# Mutating a nanobody against the sulfurtransferase TusA

The target was the sulfurtransferase TusA from Alphaproteobacteria.

Target sequence: MKYAVENKEIILDTSGTECPIPVLKARKLSQNLKDGCIVKVIATDPLAEVDFKHYCEQSQYIYLDCKKEKEKFIIRYKFKKKSS

Starting nanobody, numbered sequentially along the chain: QVKLEESGGGLVQAGRSLRLSCAASEHLSSINAMGWFRQAPGKERESVAVIIISSGITSYADSVKGRFTISRDNAKKTLYLQMNSLKPEDTAVYYCAARRIGYGSKLSWGQGTQVTVSS

Co-folded model of the target and the binder:
């Protein structure tokens, strides 16, 4: 899985994919994340913002924000490792 | 595919309100997400408000937060957009969209309803 580190953020590019692929990529990425890191998702799916809000709620991650840049959504959330 | 029919658009003065409706061809329990999008002349279509049907989680464009409210009525198979404090910048064709539950499902789109806000 492709990702990059930029400005203390993990960048996950899901451009060109549609539900459920962006969230599936995020779930796979989570296997390698440290507690408290921030994930920056690049998405082109029109529903990506609400899908990631739902994903964060279900996973108990912290949804931060979403910004639209041209035809892309830039979504940020904070990863939280589960203790139990 | 889910068939969607929008209604409630029209010409309205700035500062007033409109409520858009989107009737779905099937019960909302088979739908994963629904939403409202809009497209003004010469601009790209943009998300206005979206809801995950099972959880009720919503998302709004920054430009409409605090003014627009998405809701639904399961019994009527209908999605709503309450648009308050309308501005000329809200002038656009408003589209309803829905995505069925299921892997690989794509958005279904309505034909759109025109909203025109005059100053």

All structures and outcomes described here are predictions from a structural model, and none was measured.

## The binder's CDR loops

The first candidate, Ser59Arg/Arg99Tyr, changed CDR2 and CDR3 and seemed, in the model, to hurt binding. Neither it nor the starting design could be placed reliably on the target, so there were no contacts to explain the difference. The starting design remained the reference, the best design so far.

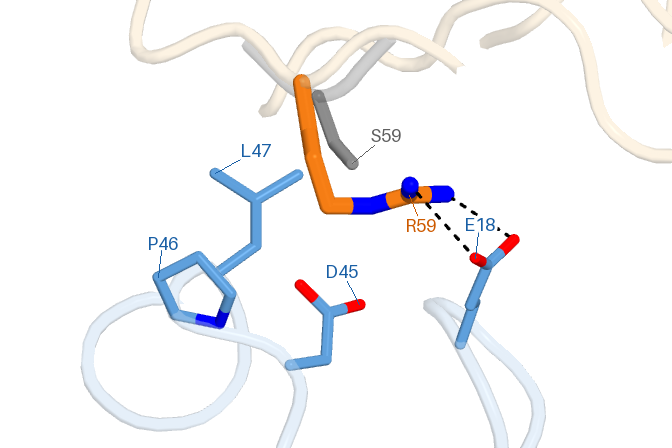
Ser59Arg near target Glu18, Asp45, Pro46 and Leu47, with the old binder laid onto the new pose, the old side chain in gray, the new one in orange and target residues in blue. Throughout, dashed lines are the polar contacts of just the one model drawn; the text goes by what most predictions agree on, which may be fewer bonds.

Asn32Asp, in CDR1, counted as a predicted gain and became the reference. The binder now adopted a definite pose, yet Asp32, an acid of much the same shape as the amide it replaced, made no consistent contact with the target. The contacts did not account for the gain.

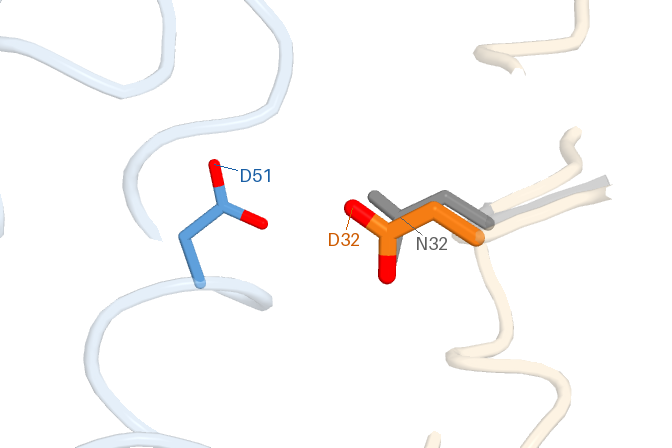
Asn32Asp, shown with target Asp51.

Introducing Ile52Gly into CDR2 improved predicted binding, and this mutation was also kept. Ile52 had rested against Val50 and His54 of the target helix, whereas glycine only grazed Val50. Binder Ala33 now met target Leu47, and framework Arg45 gained a backbone hydrogen bond with target Lys68.

These gains came at a price. Binder Ser55 lost a hydrogen bond to target His54, binder Ser59 left target Val50, and binder Asp32 came near the like charge of target Asp51. Removing the side chain may have let the binder settle better against the helix.

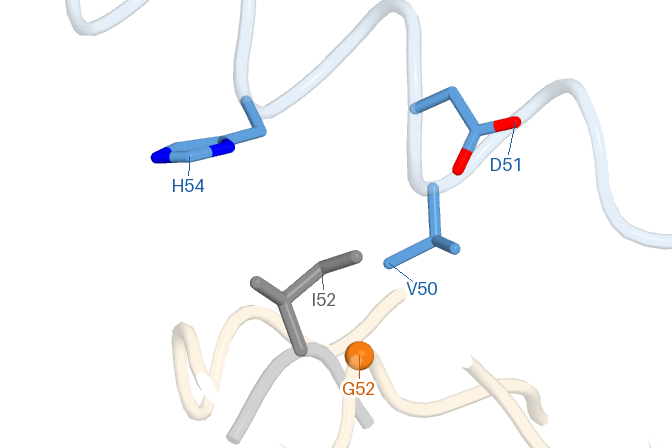
Ile52Gly, shown with target Val50, Asp51 and His54.

## Around target Leu47 and the neighboring acids

Ala33Met/Leu107Arg, in CDR1 and CDR3, was a large predicted step back from the reference. Binder Ala33 had lain against target Leu47, and binder Leu107 against Pro46 and Leu47, but the candidate had no dependable pose. Methionine might have crowded this nonpolar patch, or arginine might have brought an unwelcome charge to it; the two effects could not be separated.

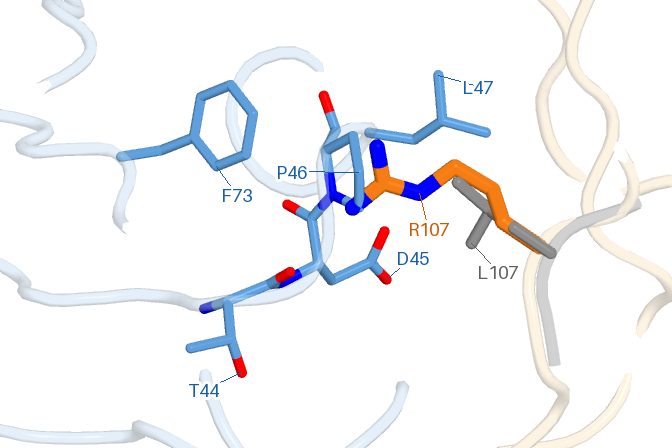
Leu107Arg near target Asp45, Pro46 and Leu47, with the candidate laid onto the reference pose.

With Ser59Phe in CDR2, predicted engagement with the target fell sharply. The serine had sat against target Glu49 and formed a hydrogen bond with it. Phenylalanine is much larger and has no hydroxyl to offer a carboxylate, which may be why the model could no longer place the binder.

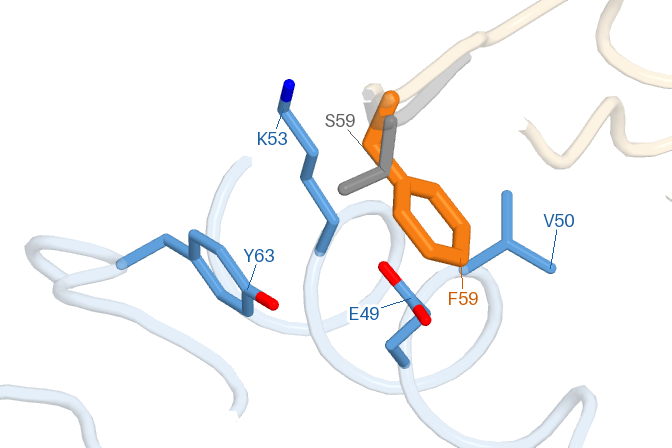
Ser59Phe near target Glu49, Val50, Lys53 and Tyr63, with the candidate laid onto the reference pose.

Arg99Gln, in CDR3, appeared to hurt predicted binding badly. Arg99 had formed salt bridges with target Asp45 and Asp51 while lying against Cys19 and Leu47. With the shorter, neutral glutamine, the pose became uncertain. This acidic pair probably called for a long, positively charged partner.

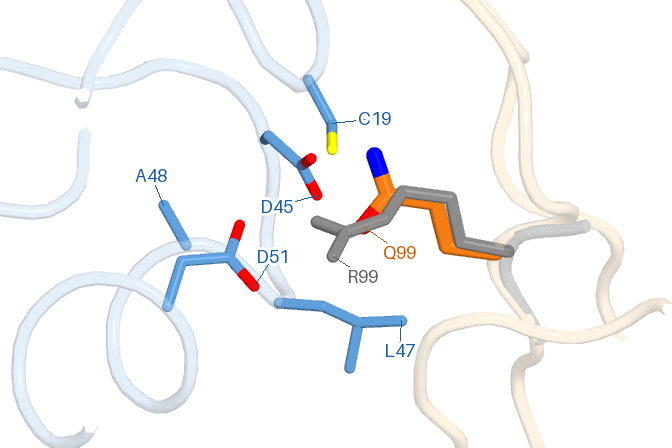
Arg99Gln near target Cys19, Asp45, Leu47 and Asp51, with the candidate laid onto the reference pose.

Asp32Glu rated as a heavy loss in predicted binding. Binder Asp32 already sat near the negative charge of target Asp51, and lengthening it by a methylene group left no reliable pose. The longer side chain may have worsened the repulsion or simply lacked room.

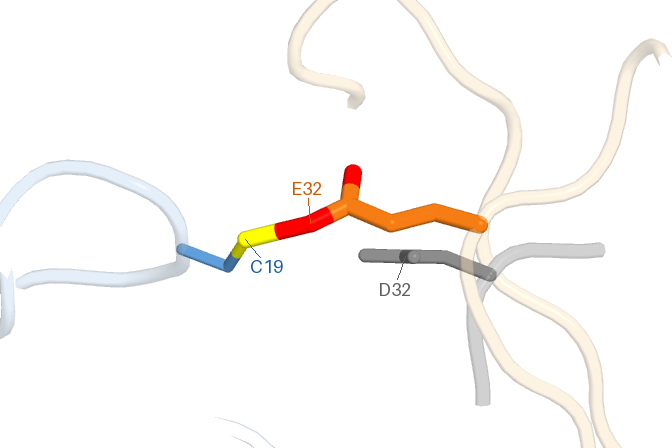
Asp32Glu, shown with target Cys19.

Introduced together, Met34Leu/Ser105Arg greatly impaired predicted binding. Met34 in CDR1 had only brushed target Leu47, and Ser105 in CDR3 had done the same at target Glu18. An arginine near a glutamate might seem attractive, but the candidate found no convincing placement. Such slight contacts did not explain the loss or show which mutation caused it.

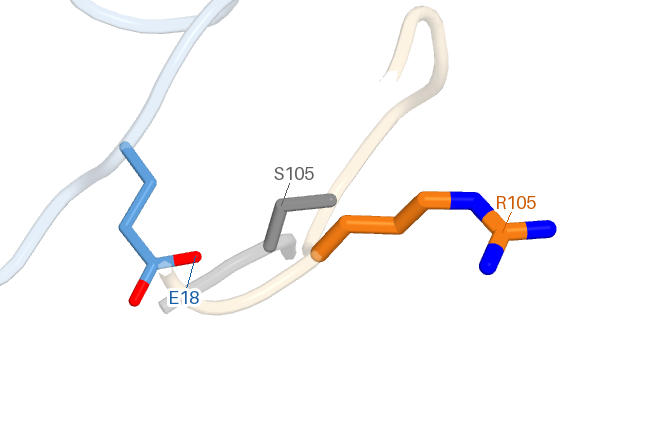
Ser105Arg, shown with target Glu18.

## The helix face and the target loops

Ile57Val/Lys106Arg was a predicted improvement on the reference and replaced it. In CDR2, Val57 kept the isoleucine's contacts with target Val50, Lys53 and His54 and added Glu57. In CDR3, Lys106 had scarcely reached target Glu18, whereas Arg106 formed a salt bridge with it and a hydrogen bond to the Cys19 backbone. Arginine's broad guanidinium group suits such double duty.

Binder Asp32 also no longer lay close to target Asp51, while binder Tyr103 lost contact with target Pro20 and Ile21. Neither mutation was tested alone, so the gain belonged to the pair.

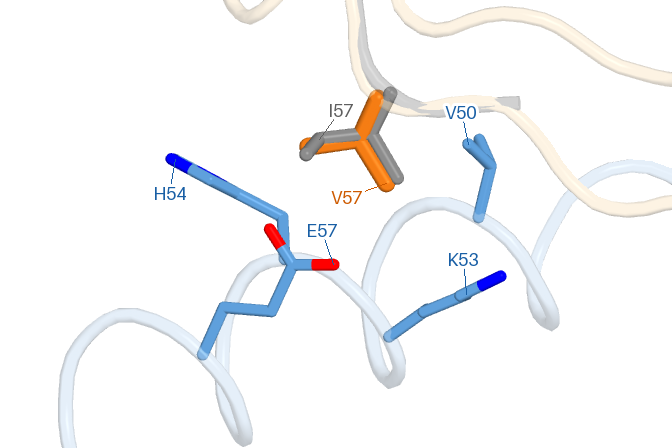
Ile57Val, shown with target Val50, Lys53, His54 and Glu57.

With Arg99Met/Arg106Leu, modelled engagement dropped steeply, and no clear pose remained. These nonpolar CDR3 side chains could replace neither the salt bridges from Arg99 to target Asp45 and Asp51 nor the bonds from Arg106 to Glu18 and Cys19. Given the Arg99Gln result, losing the charge at position 99 might have been enough by itself.

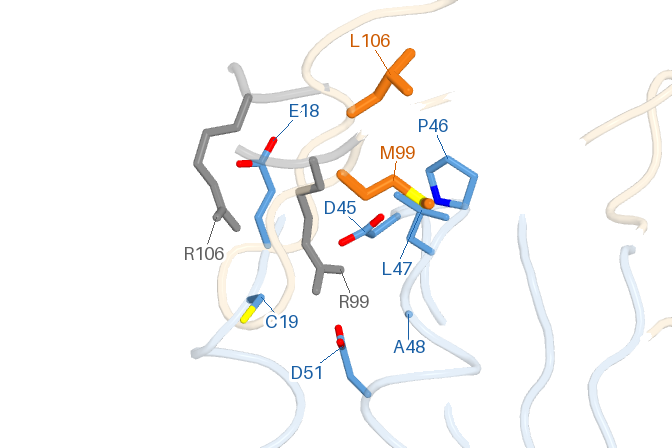
Arg99Met/Arg106Leu near target Glu18, Cys19, Asp45 and Asp51, with the candidate laid onto the reference pose.

Ala98Ile, in CDR3, seemed to weaken predicted binding. The larger side chain, like the alanine, made only glancing contact with target Leu47. Binder Ser105 and Leu107 gained contacts with target Asp45 and Leu47, respectively, but Arg106 lost its bonds to Glu18 and Cys19. The added bulk may have rearranged the loop without earning useful contact of its own.

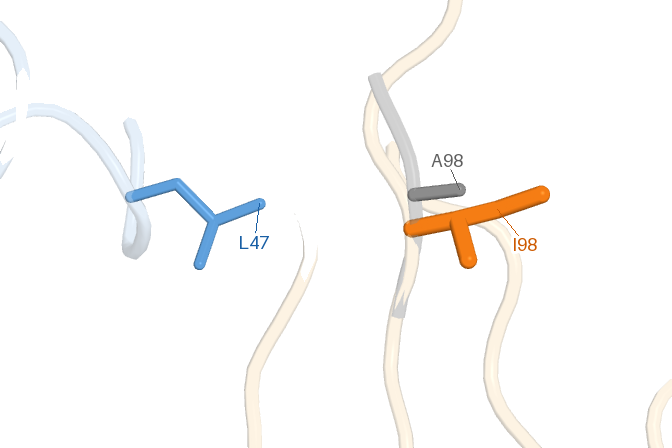
Ala98Ile, shown with target Leu47.

## CDR1 and CDR2 beside the helix

Asp32Phe ranked as a major predicted loss. In the reference, this CDR1 aspartate only skimmed target Cys19, and with phenylalanine the binder had no trustworthy pose. As with glutamate, a larger side chain may have been hard to accommodate.

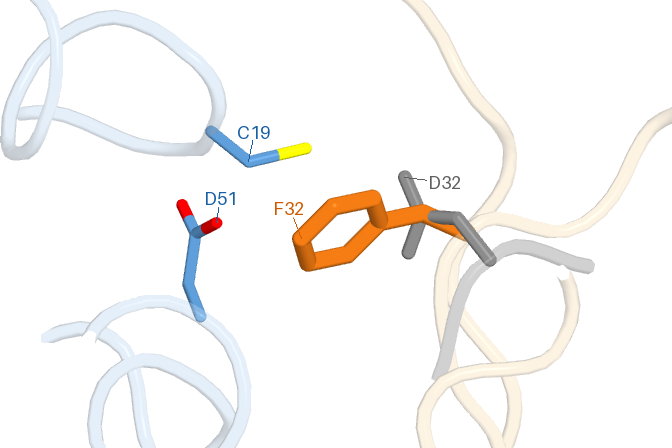
Asp32Phe, shown with target Cys19 and Asp51.

Introducing Gly52Leu into CDR2 severely impaired predicted binding. Leucine pressed against target Val50 and His54, much as the original isoleucine had, where glycine had hardly reached Val50. Binder Ser59, Tyr103 and Leu107 gained contacts with target Val50, Pro20 and Leu47, respectively.

However, binder Ala33 left target Leu47, and target Glu49 lost both its hydrogen bond with binder Ser47 and its contact with binder Val50. The leucine probably acted as a wedge, gaining local contact at the expense of the wider fit.

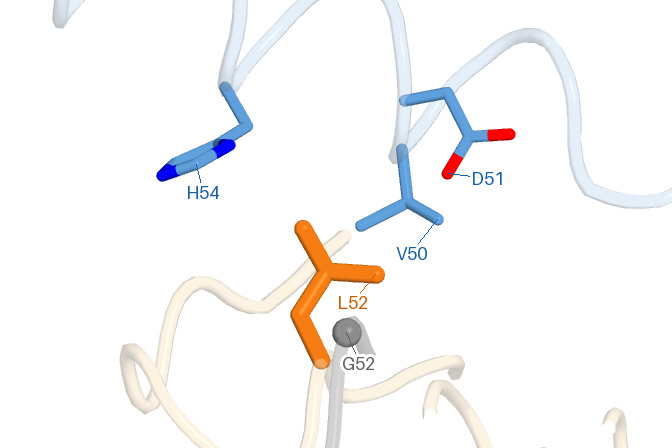
Gly52Leu, shown with target Val50, Asp51 and His54.

Gly52Tyr was a large predicted regression from the reference. With an aromatic ring in place of the glycine beside target Val50, the model found no settled arrangement. Isoleucine, leucine and tyrosine had now all fared worse than glycine, suggesting that the helix left little room here.

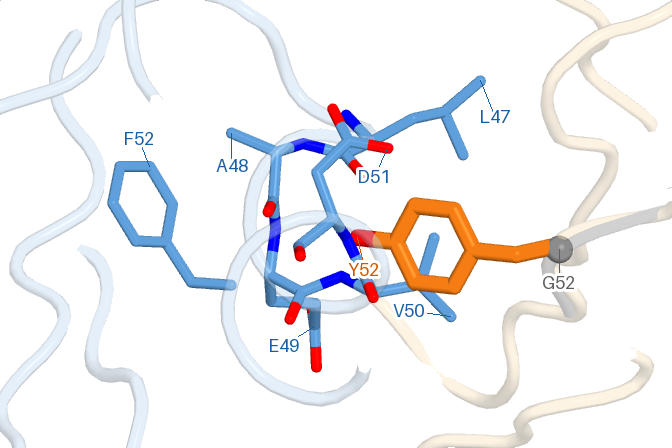
Gly52Tyr near target Leu47, Glu49, Val50 and Asp51, with the candidate laid onto the reference pose.

With Asp32Tyr/Leu107Phe, predicted engagement faded markedly. Tyr32 in CDR1 exchanged a faint contact with target Cys19 for packing against Leu47 and Asp51, plus a hydrogen bond to Asp51. Phe107 in CDR3 covered both Pro46 and Leu47, where the leucine had covered only Pro46.

Yet the pose moved, and binder framework residues Phe37, Arg45 and Ser47 lost their hold on target Leu47, Lys68 and Glu49, respectively. One or both rings may have pushed the framework out of position.

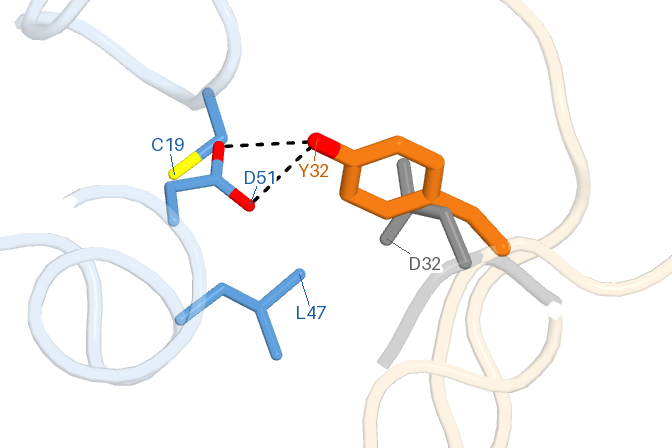
Asp32Tyr, shown with target Cys19, Leu47 and Asp51.

Val57Arg, in CDR2, appeared very harmful to predicted binding. Valine had nestled against target Val50, Lys53, His54 and Glu57, and the arginine candidate could not be placed with confidence. Although Glu57 offered an opposite charge, arginine's length and the nearby Lys53 may have made it a poor fit.

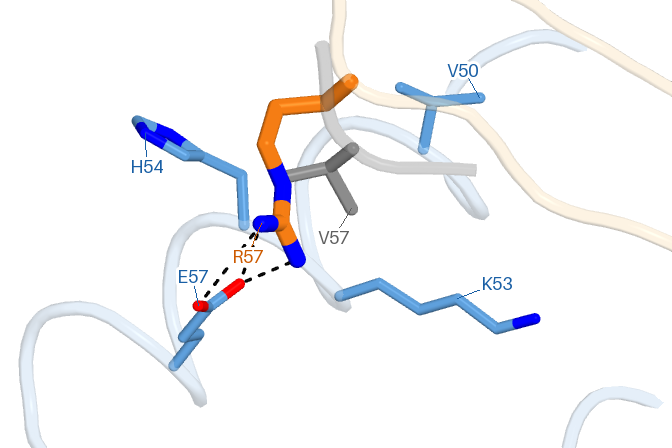
Val57Arg near target Val50, Lys53, His54 and Glu57, with the candidate laid onto the reference pose.

Asp32Thr counted as roughly neutral for predicted binding, and the reference was retained. Threonine made no lasting target contact, where aspartate had grazed Cys19. Binder Leu107 gained contact with target Leu47, while Arg106 lost its bonds to Glu18 and Cys19. Apparently neither those bonds nor a negative charge at position 32 was indispensable.

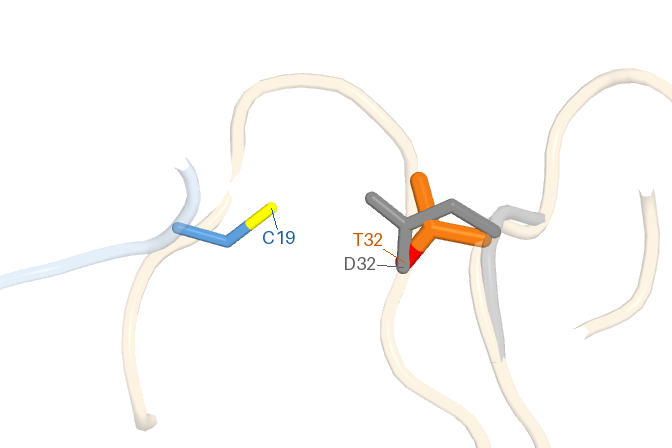
Asp32Thr, shown with target Cys19.

## The interface as a whole

The best design carried Asn32Asp/Ile52Gly/Ile57Val/Lys106Arg. It was predicted to bind far better than the starting nanobody, although confidence in its interface was only moderate.

Final sequence: QVKLEESGGGLVQAGRSLRLSCAASEHLSSIDAMGWFRQAPGKERESVAVIGISSGVTSYADSVKGRFTISRDNAKKTLYLQMNSLKPEDTAVYYCAARRIGYGSRLSWGQGTQVTVSS

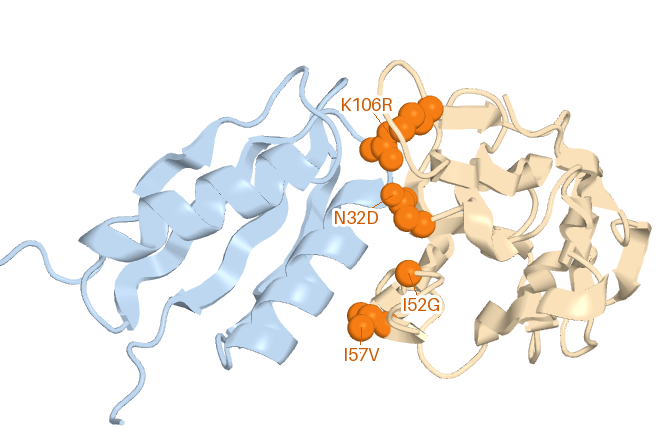
The whole final complex, with the target in pale blue, the binder in pale orange and the side chains that differ from the start as orange spheres.

The predictions favored a binder that covered the target's nonpolar Pro46 and Leu47 and paired positive charge with the surrounding acids. Binder Ala33, Phe37, Val50, Leu107 and Trp109 supplied the nonpolar cover. Arg99, bridging target Asp45 and Asp51, was the best-supported charged anchor. Arg106 suited target Glu18, although the evidence for needing it was weaker.

Along the target helix, the predictions favored glycine at binder position 52, a compact hydrophobic residue at 57, and a small hydrogen-bonding residue at 59 facing target Glu49. Binder Ser47 also bonded to Glu49 and Ser55 lay against His54, while Arg45 and Thr58 made backbone hydrogen bonds with target Lys68 and Lys53. Position 32 did best with aspartate or threonine, though size alone could not explain aspartate's advantage over the original asparagine.

The changes to avoid, on these predictions, were removing the charge at binder position 99 and adding bulk at 32, 52, 57, 59 or 98. New contacts at a mutated residue did not pay when they came with a poorer fit across the rest of the interface.